# Mutating a minibinder against a Streptomyces STAS domain-containing protein

The target, a STAS domain-containing protein from Streptomyces: MTVDPHHPSRSAPVTIAEADERHAVLAFAGDLDAPALGVLEELLLDPRLRRPGAWTLDMGDLTHIDLACAYALLRAVTRAPEPAVLTVRGARPAVHRTLRHAGLDTVATFVA

The starting binder, 89 residues long: MRREELMRRAEEVYREVNELREKYSDFKSPVANRVYEYVDDIYERVMESLEESDSEEDLELAEQFITAARLFKARLERRIAKWLRRRAQ

The site on the target is mostly helical. Its A34, L37, L67, A68 and Y71 offer a largely nonpolar surface, accompanied by H101 and the charged E41, R75 and R100. The binder meets them with its second and third helices.

All structures and binding effects here are computed predictions, not measurements. Every mutation is in the binder, and each mutant is compared with the parent, the best design up to that point.

## 1. R34K and E57Y

Binder R34, on helix 2, forms a salt bridge with target E41. Binder E57, on helix 3, pairs with target R100 and rests against H101. What follows from combining R34K and E57Y?

The predicted effect is negative, and no reliable binding pose emerges. Lysine keeps the positive charge, whereas tyrosine replaces an acid with a bulky ring, but either mutation could be responsible.

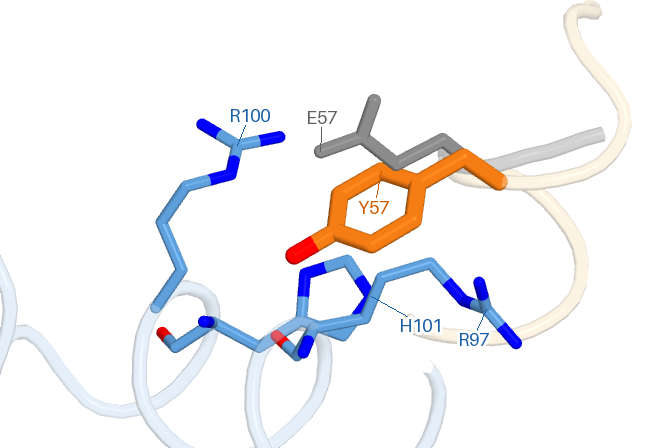
E57Y laid onto the parent's pose, with the old side chain gray, the new one orange, and target R97, R100 and H101 blue. Throughout, dashed lines are the polar contacts of just the one model drawn; the text counts only contacts that most of the models share.

## 2. Q64T

On helix 3, binder Q64 lies against target L67. How does Q64T fare?

It has a negative predicted effect, leaving the binder's placement uncertain. Threonine is shorter and branches next to the backbone, so it may fail to reach the leucine.

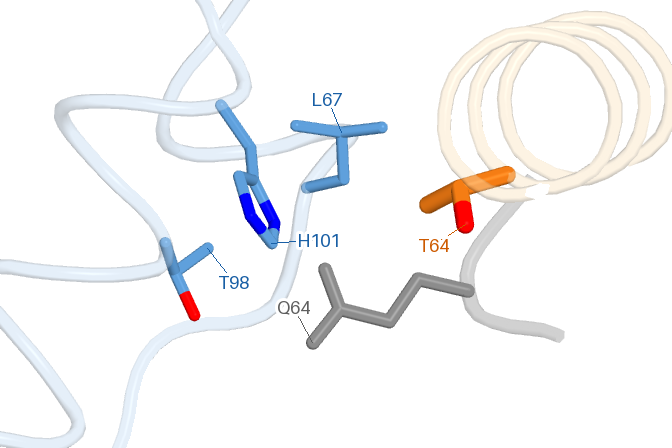
Q64T with target L67, T98 and H101.

## 3. E37I and E57Q

Binder E37, on helix 2, makes a salt bridge with target R75, while binder E57 meets target R100 and H101. What do E37I and E57Q do together?

Their predicted effect is negative, with no dependable pose. Removing acids that face target arginines plausibly weakens charge complementarity, though each mutation's share is unknown.

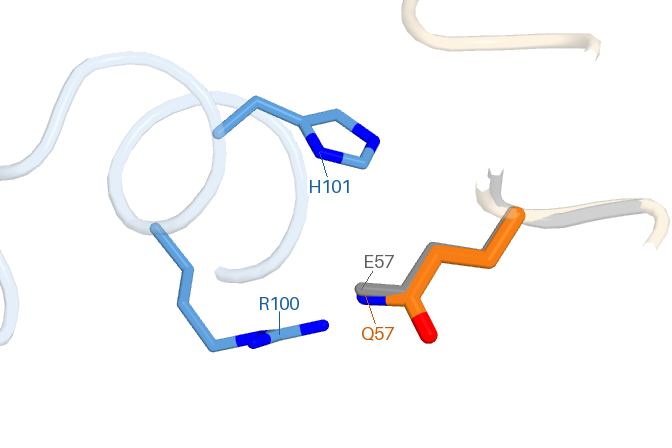
E57Q laid onto the parent's pose, beside target R100 and H101.

## 4. R34N

R34N puts a short, neutral amide in place of the arginine paired with target E41. Does it matter?

The predicted effect is neutral, and the parent stays. Binder N34 has no steady contact, while binder E60 gains a salt bridge with target R97. The old pairing may be dispensable, or the new one may compensate.

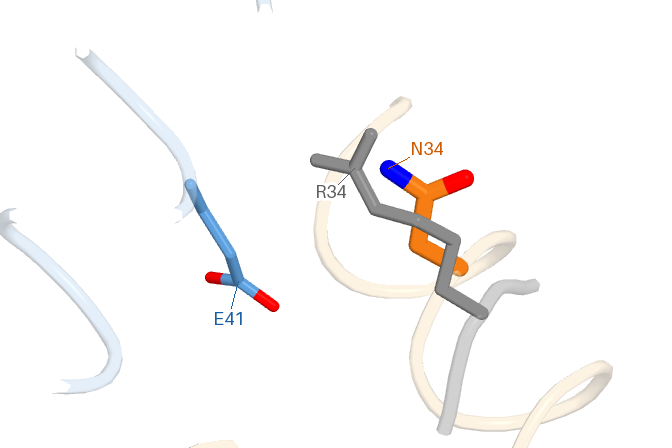
R34N with target E41.

## 5. Y38R

The ring of binder Y38, on helix 2, sits against target L67 and Y71. What happens with Y38R?

The effect is predicted to be negative, and the binder cannot be placed with confidence. A flexible, charged arginine is probably a poor substitute for a broad ring against these hydrophobic side chains.

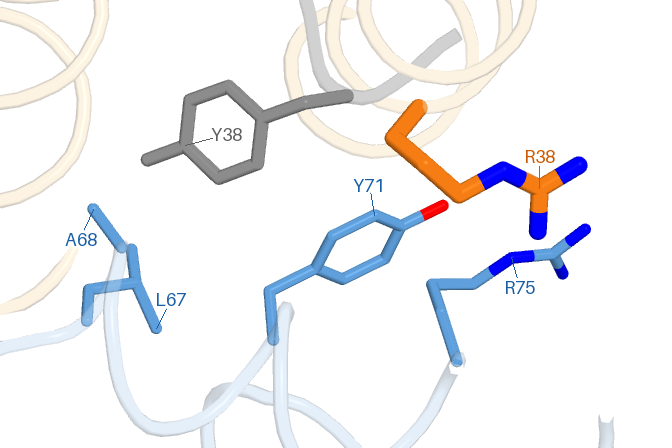
Y38R laid onto the parent's pose, among target L67, A68, Y71 and R75.

## 6. R34N and E57W

Binder R34 pairs with target E41, and binder E57 contacts target R100 and H101. What if R34N comes with E57W?

This pair has a negative predicted effect and yields no convincing complex. Since R34N alone is neutral, suspicion falls on E57W, although added bulk, lost charge and interplay between the mutations cannot be told apart.

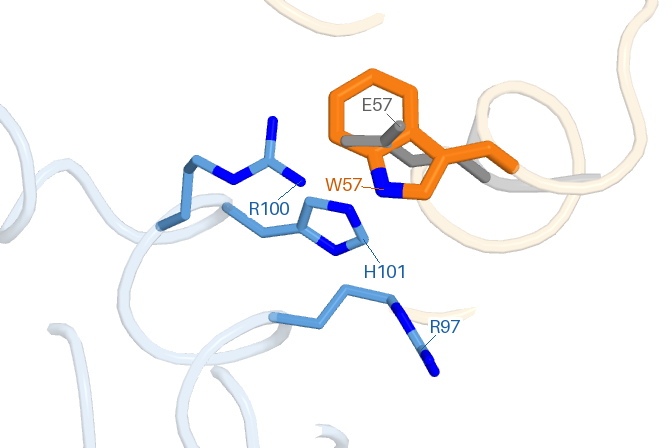
E57W with target R97, R100 and H101.

## 7. R45D

From helix 2, binder R45 makes a hydrogen bond to the backbone of target H101. What does reversing its charge with R45D do?

The predicted effect is negative, and the pose becomes uncertain. An acid may be unwelcome near the target's backbone carbonyl oxygens, which carry partial negative charges.

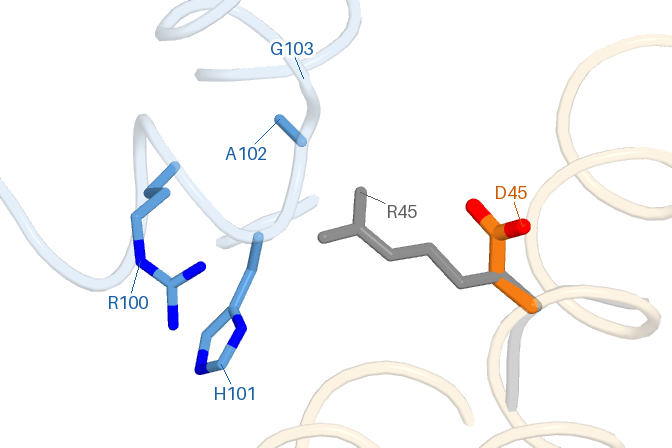
R45D laid onto the parent's pose, near target R100, H101, A102 and G103.

## 8. R45P

R45P replaces the same arginine, bonded to the backbone of target H101, with proline. How does this compare with the parent?

The predicted effect is neutral, so the mutation is not kept. Binder P45 only grazes target H101, and the pose shifts. Binder Q64 now rests on target D66 and trades its packing against target L67 for a hydrogen bond to that residue's backbone. Binder E57 and F72 lose target R100 and A68, respectively.

The arginine thus seems dispensable, suggesting that R45D suffers from what it introduces. The contacts do not explain why this helix tolerates proline.

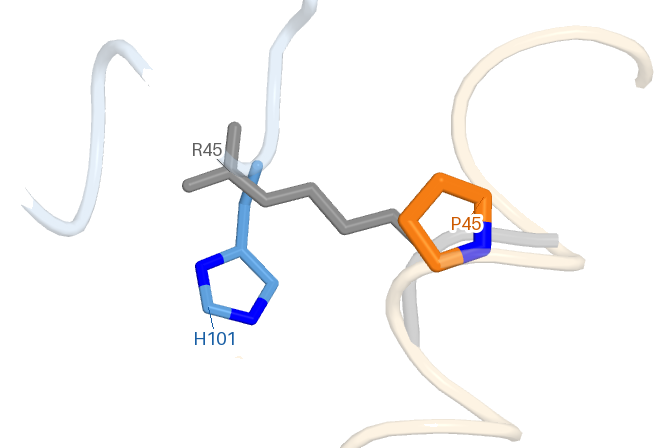
R45P beside target H101, with the parent laid onto the new pose.

## 9. Q64M

Binder Q64 touches target L67. What comes of Q64M, which is similar in length but nonpolar?

The predicted effect is strongly positive, and this mutant becomes the parent. Binder M64 lies against both target L67 and H101. The pose shifts, bringing binder Y38 against target R75, binder F65 against target L67, and binder A68 against target A68. The salt bridge from binder E57 to target R100 is lost.

Methionine probably supplies the reach that threonine lacks without the cost of burying glutamine's polar amide.

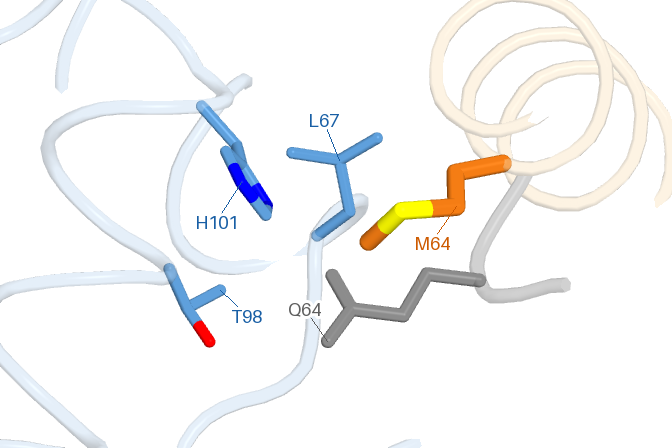
Q64M with target L67, T98 and H101.

## 10. Y38E

In this parent, binder Y38 presses against target Y71 and R75 and hydrogen-bonds to target R79. What does Y38E do near those arginines?

Its predicted effect is strongly negative, with no trustworthy pose. Any charge attraction apparently cannot replace the ring's packing, and side chains of either charge have now fared poorly here.

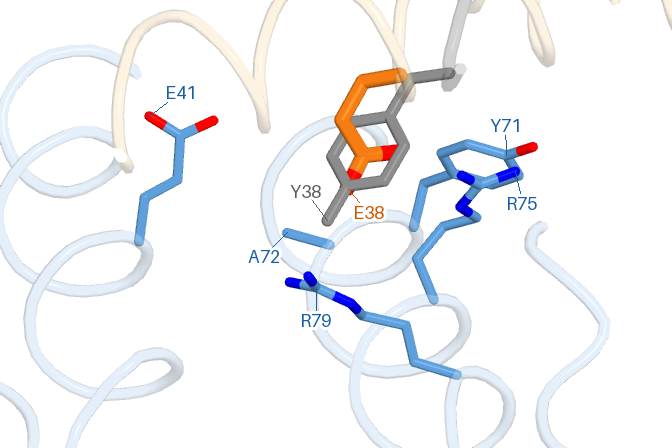
Y38E with target E41, Y71, A72, R75 and R79.

## 11. M64R

Binder M64 contacts target L67 and H101. How does another long side chain do, in M64R?

A large negative effect is predicted, and the binder finds no clear placement. Length alone seems insufficient: arginine probably brings a charge where a nonpolar group fits best.

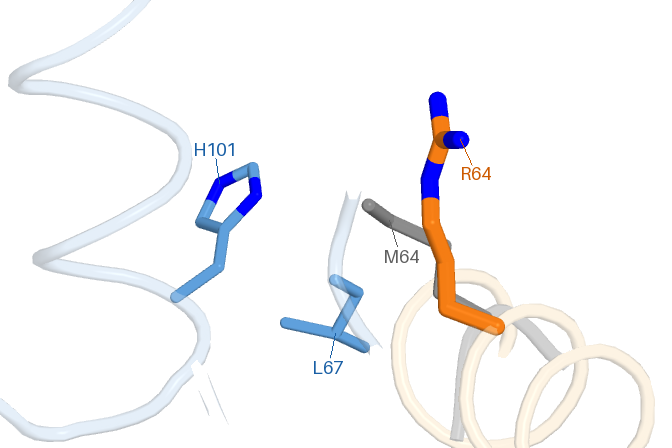
M64R laid onto the parent's pose, with target L67 and H101.

## 12. L71P

Binder L71, on helix 3, leans on target A34. What is the result of L71P?

The predicted effect is strongly negative, with no reliable complex. Proline lacks the backbone NH used in helical hydrogen bonding and may distort this contact-bearing stretch.

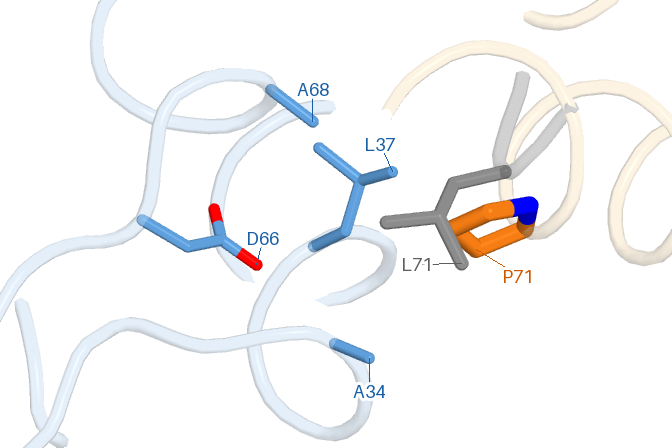
L71P laid onto the parent's pose, near target A34, L37, D66 and A68.

## 13. Y38P

Binder Y38 engages target Y71, R75 and R79. Where does Y38P leave the design?

The mutation's predicted effect is large and negative, and the pose is unresolved. Proline may bend helix 2, but loss of the aromatic ring is the simplest explanation shared with Y38R and Y38E.

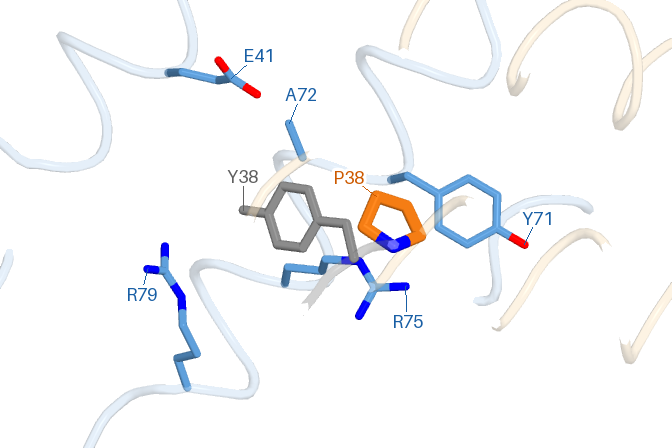
Y38P with target E41, Y71, A72, R75 and R79.

## 14. L71T

L71T exchanges the leucine touching target A34 for a smaller, partly polar residue. Which way does the prediction move?

The predicted effect is strongly positive, so L71T joins Q64M in the parent. Binder T71 touches target A68 as well as A34, and binder R75 gains contact with target L37. A compact side chain may let helix 3 settle closer while preserving the backbone hydrogen bonding that proline interrupts.

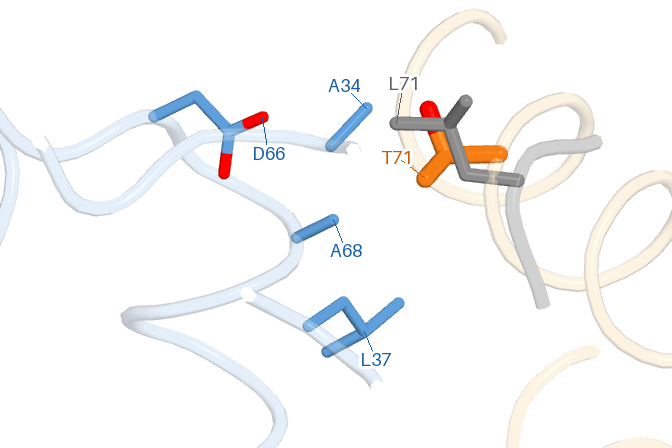
L71T with target A34, L37, D66 and A68.

## 15. R34N

Binder R34 now lies against target E41 as well as pairing with its charge. What does R34N do in this setting?

The predicted effect is again neutral, and the parent is unchanged. Binder N34 hydrogen-bonds to target R79, while binder P30 meets target L45 and binder R75 meets target G38. These gains may offset the missing salt bridge.

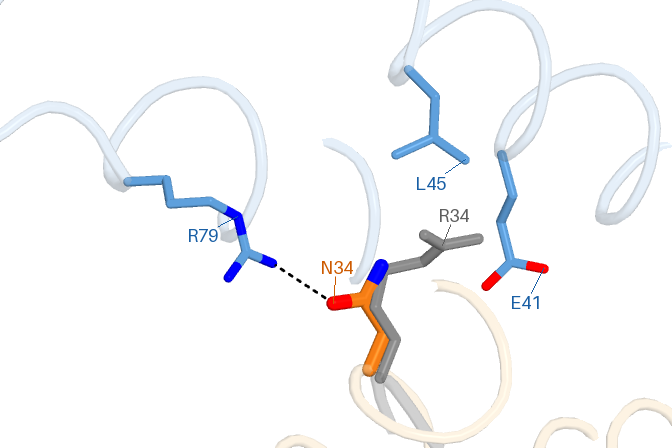
R34N with target E41, L45 and R79.

## 16. A68H

Binder A68, on helix 3, sits against target L67 and A68. How does A68H fare?

The effect is predicted to be strongly negative, with no credible pose. Histidine's ring probably cannot fit where a methyl group does, and would hold the helix away from the target.

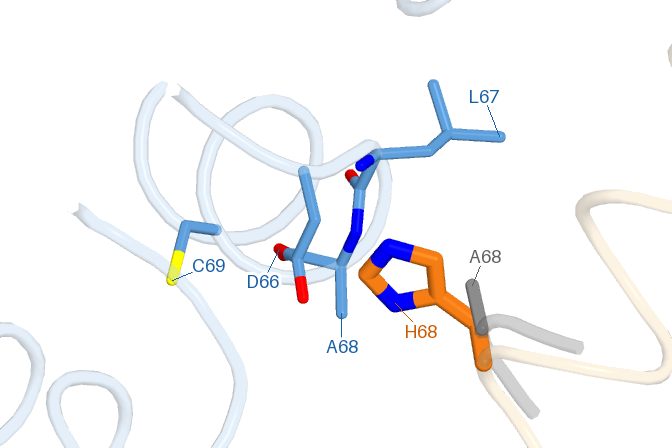
A68H laid onto the parent's pose, with target D66, L67, A68 and C69.

## 17. A74G and R75L

Further along helix 3, binder A74 has no lasting target contact, while binder R75 touches target L37 and forms a salt bridge with target E41. What do A74G and R75L do together?

Their predicted effect is positive, and both enter the parent. Binder G74 still makes no steady contact, while L75 rests on target L37 and G38. Binder P30 and V31 gain contacts with target L45 and E41, respectively. However, binder D41 loses its hydrogen bond to target Y71, and binder R34 approaches the like-charged target R79.

Leucine plausibly suits this nonpolar patch, but neither mutation is tested alone, so the credit belongs to the pair.

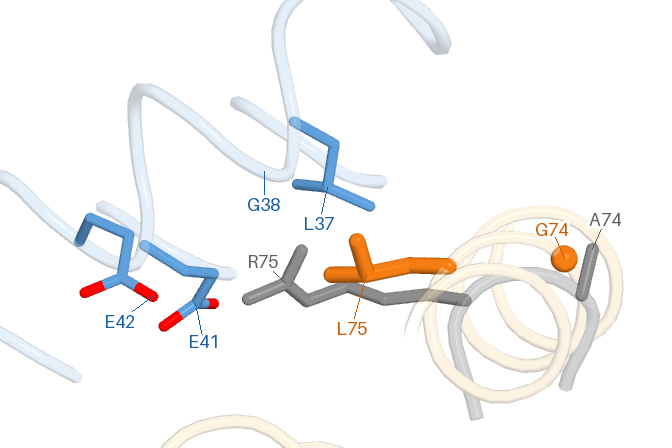
R75L and A74G with target L37, G38, E41 and E42.

## 18. R45T

By now, binder R45 only brushes target Y71 and A102. What does R45T change?

The predicted effect is neutral, and the parent stands. Binder T45 has no persistent contact, while binder R78 gains a hydrogen bond to the backbone of target A34. As with R45P, the arginine appears to contribute little.

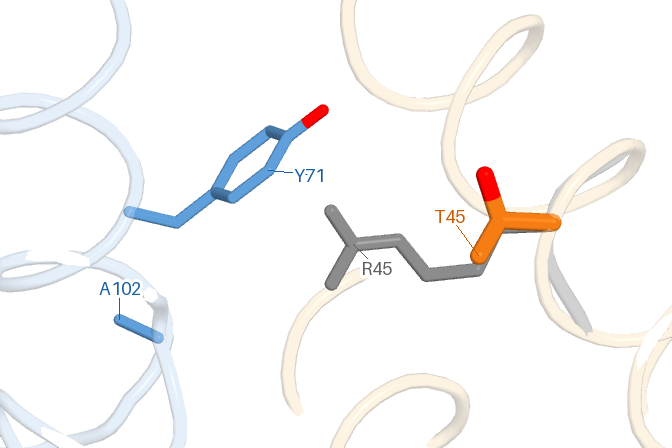
R45T with target Y71 and A102.

## The resulting design and what the target wants

The best design is mutant 17, carrying Q64M, L71T, A74G and R75L. Their combined predicted effect relative to the start is strongly positive, and the interface is modelled with confidence.

Its sequence: MRREELMRRAEEVYREVNELREKYSDFKSPVANRVYEYVDDIYERVMESLEESDSEEDLELAEMFITAARTFKGLLERRIAKWLRRRAQ

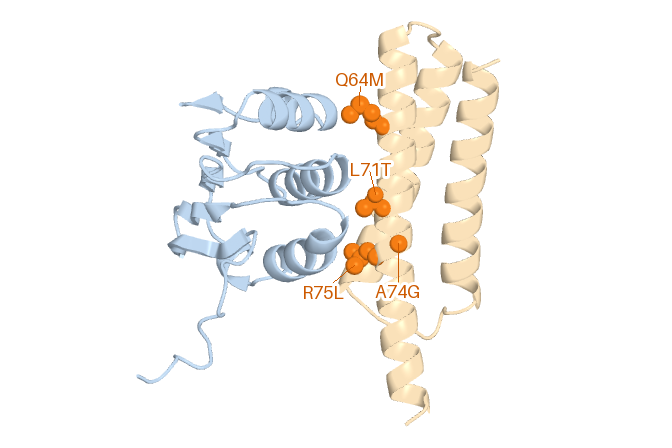
The whole final complex, with the target pale blue, the binder pale orange, and side chains that differ from the start as orange spheres.

The predictions favor a close, largely nonpolar fit along binder helix 3. Position 64 does best with a long, uncharged methionine against target L67 and H101. Compact residues are favored next along the helix: alanine at 68, facing target L67 and A68, and threonine at 71, facing target A34 and A68. Leucine at 75, over target L37 and G38, is favored in company with glycine at 74. Binder L61, F65 and F72 complete this face in the model, though no mutant tests them.

On binder helix 2, the predictions favor keeping the aromatic Y38 against target Y71, A72 and R75, with its hydrogen bond to target R79. Around this core, binder E37 and D41 pair with target R75, and binder R79 with target E42, but their individual value is untested. Not every modelled salt bridge is needed: binder R34 can become asparagine, and those of binder E57 and R75 disappear in improved mutants.

In the binder, the predictions disfavor a charged residue at 38, threonine or arginine at 64, a bulky histidine at 68, aspartate at 45, and proline at 38 or 71. Large aromatics at 57 also look unfavorable, though that evidence comes only from double mutants.